User: The target is a GYD family protein.
Target sequence: MKYICLMKFRKKPTREMISQNLEWIEKDKKMGVKIDAIYWTLGRYDAVVIFDAPDEKTAMRMGLERAENLSAETMVAIPAEEARRLVE
Starting binder: SLSEEELKELQEISDEILALLKKLAKNGPDSGEDEELAKETIALAKKEIEKAPDDILAMAKMEYLPYLTQIKNEKIREIIIKAVVEELKQNQ

Predicted complex (target, then binder):
Amino acid sequence: MKYICLMKFRKKPTREMISQNLEWIEKDKKMGVKIDAIYWTLGRYDAVVIFDAPDEKTAMRMGLERAENLSAETMVAIPAEEARRLVE
Amino acid sequence: SLSEEELKELQEISDEILALLKKLAKNGPDSGEDEELAKETIALAKKEIEKAPDDILAMAKMEYLPYLTQIKNEKIREIIIKAVVEELKQNQ
């Protein structure tokens, strides 16, 4: 399932925060997470993260693990073609 | 604040790292070149960690994540991550 996360830093990034996030990569992959794209954004949010996860609990866990450093608004998403099939 | 020359050097390093990671991400799990690409990536990442302030480094890491996580050779991905994490801890 595809997820879109609207992300905002709570505080200035540190090298400790960077290294900790890198250490989470293998854990995230074992849980079935794949990062598809990241965009820096202007306005209310700092970044948009597009990722795959097997279920809502896995997607939520990614935000909870990072909650001290990041606020996250995570949305479930499907391709427009797939959404069209739901109403056919 | 970084000079214009220092920013240009960091941009060149970042561009080269990104190119190497994109190639690693495209390769299959058994590509013979991955070990050499990983060595080059690690060497450049160490330079970046040494030269970049924390905010620039955080932005660069975000740019690398999609490609880093898509590397199909698990051992190569782990070697790169471990080396970068160790370097970050040494340079805190």

Expert: All structures and binding outcomes here are model predictions, with no assay behind them.

User: Tell me whether R77L leaves the binder binding better or worse.

Expert: Far worse, by prediction. In the binder's fourth helix, Arg77 forms a salt bridge with target Glu26 and lies against Lys29. Leucine cannot pair with that acid, which may matter, but the variant cannot be placed reliably, so its contacts are unknown.

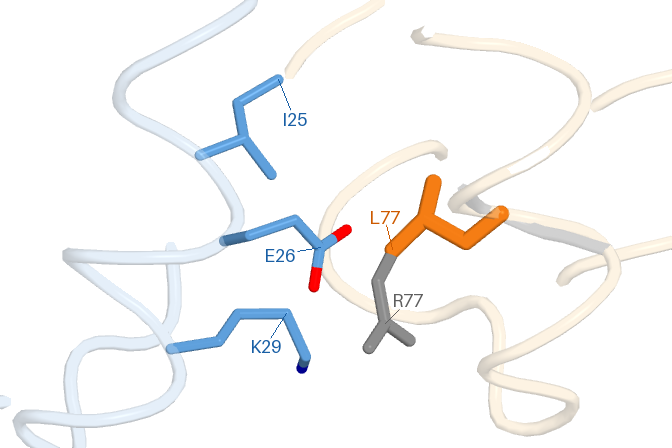
R77L overlaid on the earlier pose near Ile25, Glu26 and Lys29, with the old side chain gray, the new orange and target residues blue. These views use one predicted model apiece and draw its polar contacts as dashes; the discussion ignores those that don't recur across predictions.

User: Is K61F a gain or a loss?

Expert: A predicted gain, and it becomes the working design. Both side chains, in the binder's third helix, rest against target Ile18 and Leu22. An aromatic ring probably suits that greasy surface better than a charged lysine.

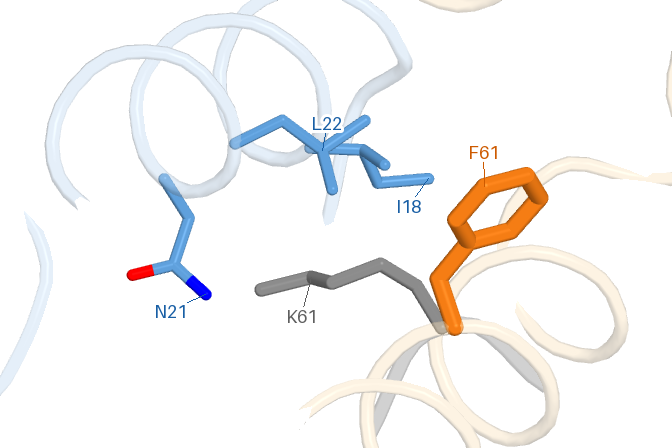
K61F beside target Ile18, Asn21 and Leu22.

User: Does M59W reduce affinity?

Expert: No, predicted affinity seems steady. Tryptophan meets target Trp40 as methionine does, while binder Pro66 loses touch with target Ile35 and Ala37. The larger ring brings no clear benefit, so Met59 stays.

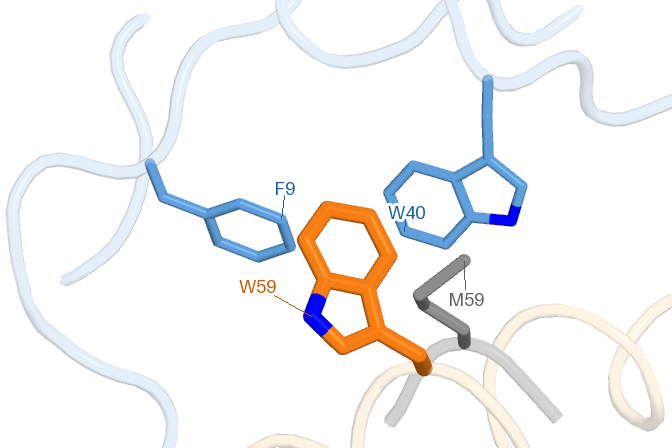
M59W beside target Phe9 and Trp40.

User: Is binding better or worse with T69S+E78K?

Expert: Better in the model, and both mutations are kept. Ser69 retains threonine's backbone hydrogen bond to target Lys29 but gives up contact with Ile25 and Ile35. Lys78 replaces an acid beside target Glu26, plausibly easing repulsion, although this step cannot separate the two effects.

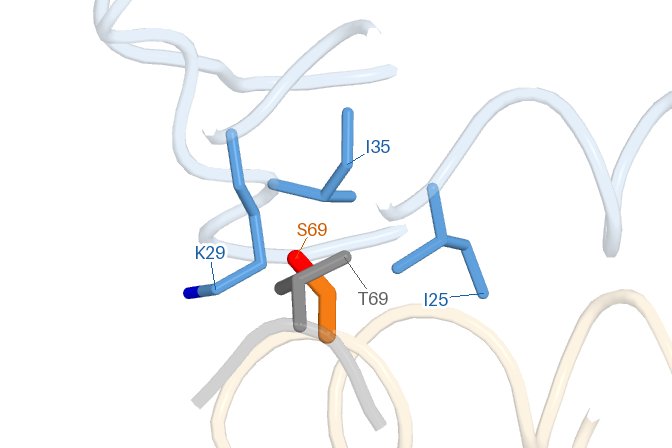
T69S beside target Ile25, Lys29 and Ile35.

User: Would you call F61R+V85K a gain or a loss?

Expert: A large predicted loss. Arg61 still reaches target Ile18 but lets go of Leu22. Lys85 loses valine's contact with target Ser19 and takes over the Glu23 salt bridge from binder Lys89. Both bring charge against a hydrophobic patch, so either could be responsible.

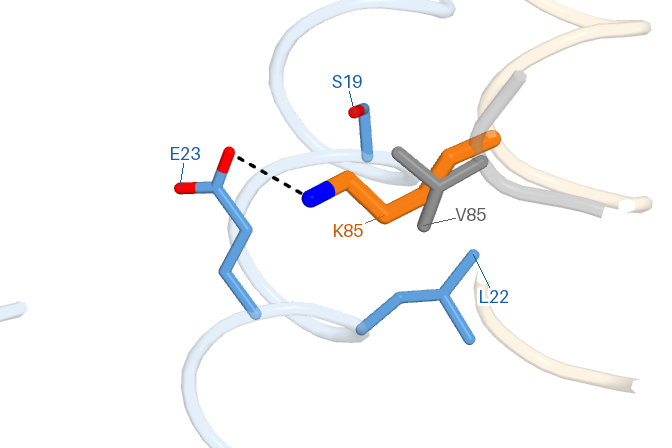
V85K beside target Ser19, Leu22 and Glu23.

User: Does I49P+L88A weaken binding?

Expert: No, computed binding seems steady, and neither is adopted. Proline in the binder's second helix loses the backbone hydrogen bond to target Arg15. Leu88 nestles against target Arg15, Ile18 and Ser19, whereas alanine only grazes Arg15 and Ser19. New contacts may compensate, including a hydrogen bond from binder Glu63 to target Trp40.

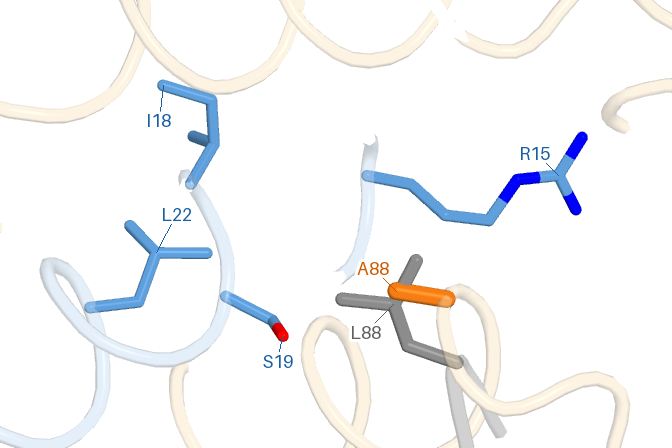
L88A beside target Arg15, Ile18, Ser19 and Leu22.

User: Tell me whether M59I+L88A binds better or worse than the working design.

Expert: Worse, as modelled. Ile59 still touches target Trp40, and Ala88 again gives up most of leucine's contact. This time nothing new forms elsewhere, which may explain the difference, though isoleucine could contribute too.

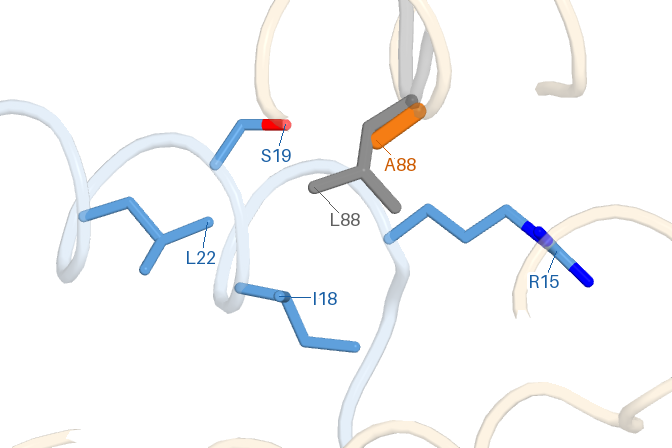
L88A among target Arg15, Ile18, Ser19 and Leu22.

User: Is I49W a gain or a loss for binding?

Expert: A predicted loss. The backbone hydrogen bond to target Arg15 survives, but one from binder Asn91 to the same arginine disappears. The bulky ring adds no contact and may disturb that corner.

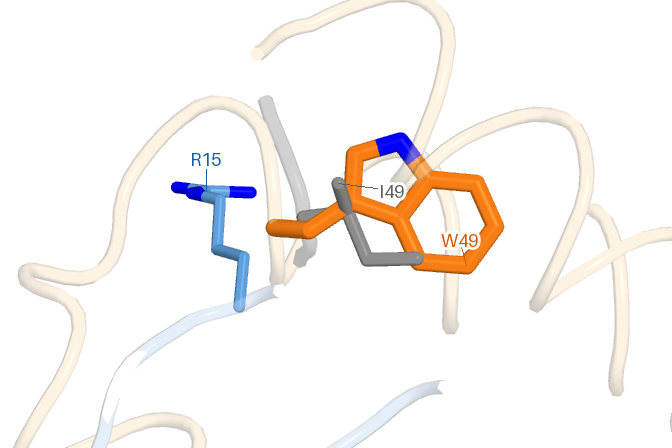
I49W beside target Arg15.

User: Does M62Q lower affinity?

Expert: Yes, affinity is expected to fall. Binder Met62 lies across Met7, Ile38 and Trp40 on the target's strands. Glutamine loses Met7, and binder Gln70 loses its hydrogen bond to the target's Ile35 backbone. A polar amide probably fits this oily surface poorly.

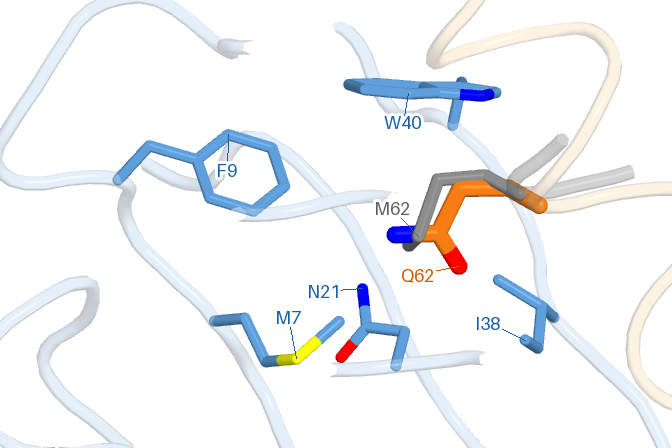
M62Q beside target Met7, Phe9, Asn21, Ile38 and Trp40.

User: Does D54L+S69R leave binding better or worse?

Expert: Worse, the model suggests. Leu54 adds contact with target Pro13 and Thr14 but forfeits aspartate's salt bridge to Arg15, and binder Ala52 and Leu57 also lose that arginine. Arg69 reaches target Ile25 and Ile35 but puts positive charge near target Arg66. Either electrostatic change could outweigh the added packing.

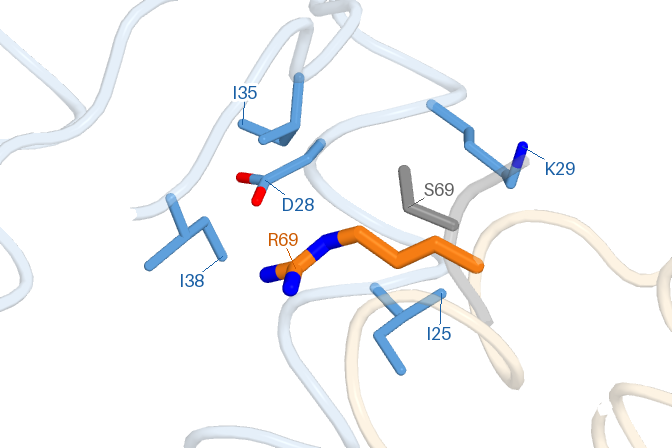
S69R beside target Ile25, Asp28, Lys29, Ile35 and Ile38.

User: In your view, is L88R a gain or a loss?

Expert: A large loss in predicted binding. Arginine still touches target Arg15 and Ile18, and adds hydrogen bonds to Ser19 and the Arg15 backbone. These apparently cannot pay for placing a positive charge beside Arg15, where leucine offers a neutral, nonpolar surface.

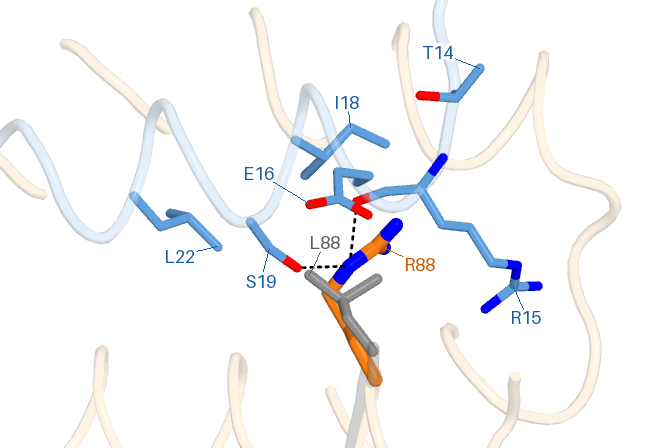
L88R beside target Arg15, Glu16, Ile18 and Ser19.

User: Does A58V reduce affinity?

Expert: No, modelled affinity holds about level. Valine touches the same target residues as alanine, Pro13 and Ile18, while binder Met62 slips off target Ile38. The extra bulk reaches nothing new, and Ala58 stays.

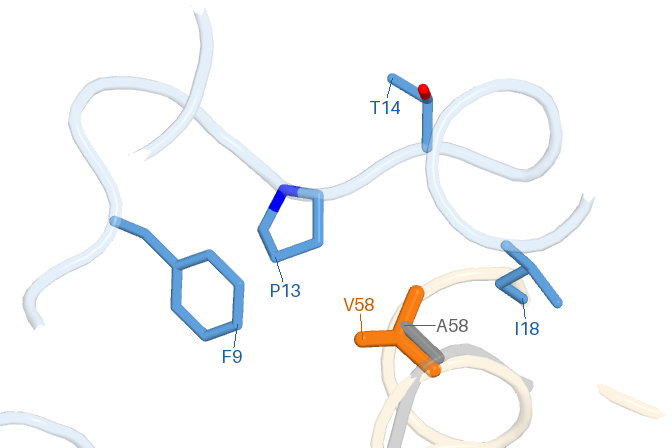
A58V beside target Phe9, Pro13, Thr14 and Ile18.

User: Better or worse with M59G+K78R?

Expert: Neither; predicted binding looks about equal, so the working design stands. Gly59 all but loses target Trp40, and binder Met62 loses target Met7. Arg78 gains a salt bridge with target Glu26 but sits near Lys30, a like charge. The effects may cancel, or each may be small.

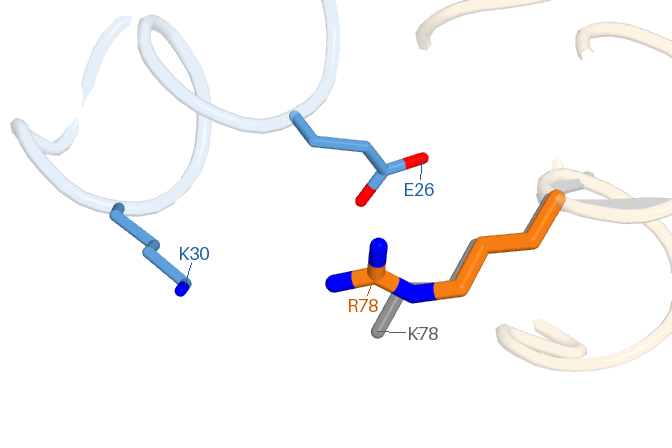
K78R beside target Glu26 and Lys30.

User: Does I49R count as a gain or a loss?

Expert: A computed loss. Like tryptophan, arginine keeps the backbone hydrogen bond to target Arg15 while the one from binder Asn91 vanishes. It also brings a like charge close. Large side chains seem to sit badly here.

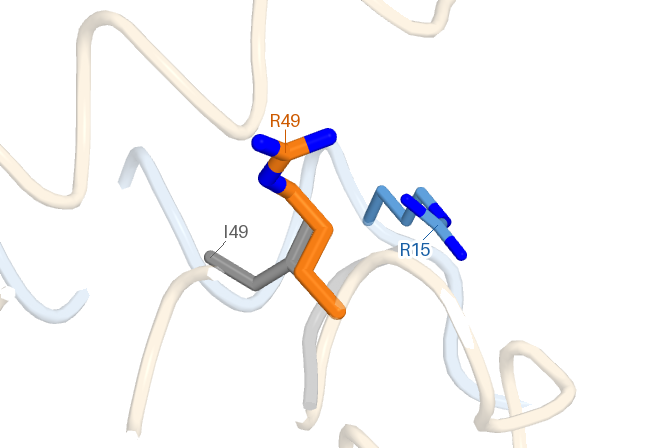
I49R beside target Arg15.

User: Does D30K cost any affinity?

Expert: No, predicted affinity seems unchanged. Neither residue in this binder loop makes lasting contact with the target, which probably explains why reversing the charge does so little. Asp30 stays.

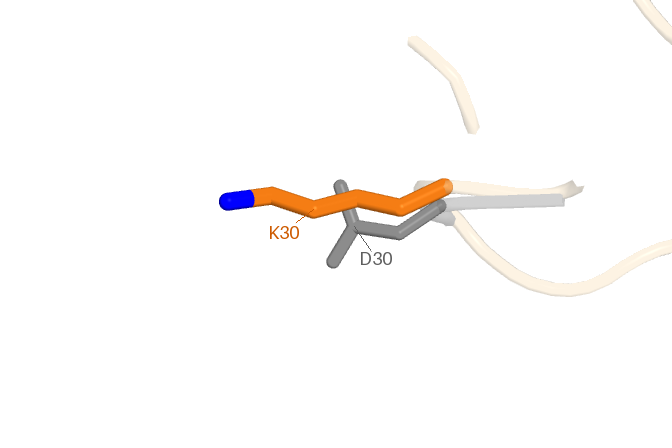
D30K, with no target residue close enough to draw.

User: Tell me whether V84I binds better or worse.

Expert: Neither, by prediction. Both residues lean on target Leu22 from the binder's fourth helix, and the added carbon finds no new partner. Val84 remains.

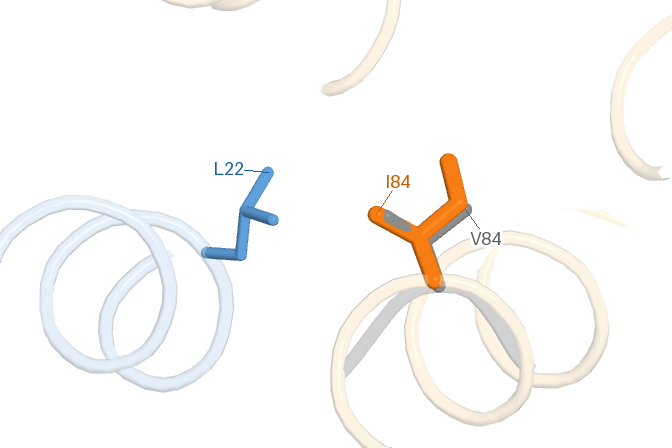
V84I beside target Leu22.

User: Is A58R+Q70N a gain or a loss?

Expert: A predicted gain, and both join the working design. Arg58 keeps alanine's contacts with target Pro13 and Ile18, extends to Phe9 and hydrogen-bonds to the Lys11 backbone. Asn70 keeps glutamine's hydrogen bond to the target's Ile35 backbone and lies against Lys34, while binder Met62 loses target Met7. Arginine's reach may supply what valine's cannot, but neither mutation is tested alone.

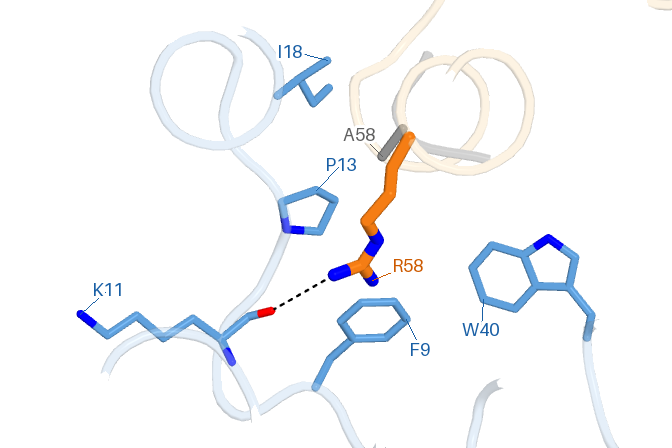
A58R beside target Phe9, Lys11, Pro13, Ile18 and Trp40.

User: Which design is best overall?

Expert: This one, carrying A58R+K61F+T69S+Q70N+E78K. It is predicted to bind far better than the start, with a confidently modelled interface.
Final binder: SLSEEELKELQEISDEILALLKKLAKNGPDSGEDEELAKETIALAKKEIEKAPDDILRMAFMEYLPYLSNIKNEKIRKIIIKAVVEELKQNQ

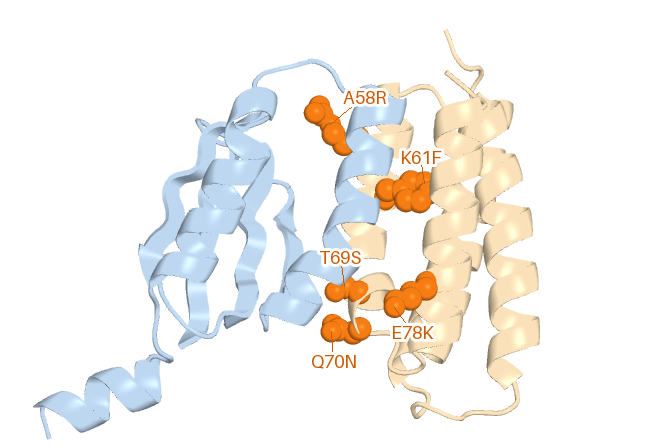
The final complex, with the target pale blue, the binder pale orange and side chains that differ from the start as orange spheres.

User: What does this target want from a binder?

Expert: The predictions favor a nonpolar center built from the binder's third and fourth helices. Phe61 covers target Ile18 and Leu22, Met62 lies on Ile38 and Trp40, and Leu88 sits against Arg15, Ile18 and Ser19. Val85 appears to belong here too, though it is changed only in a pair.

Around that center, they favor complementary polar groups: binder Arg77 against target Glu26 and, on evidence from paired mutations, Asp54 against Arg15, a base at binder position 78, and a long Arg58 reaching the Lys11 backbone. Binder Ser69 and Asn70 supply hydrogen bonds at the edge, while positions 30, 59 and 84 offer no gain with the residues tried.

The predictions argue against charge at binder position 61, a polar amide at 62, losing the arginine at 77, bulk at 49, and positive charge beside target Arg15, even when it brings extra hydrogen bonds.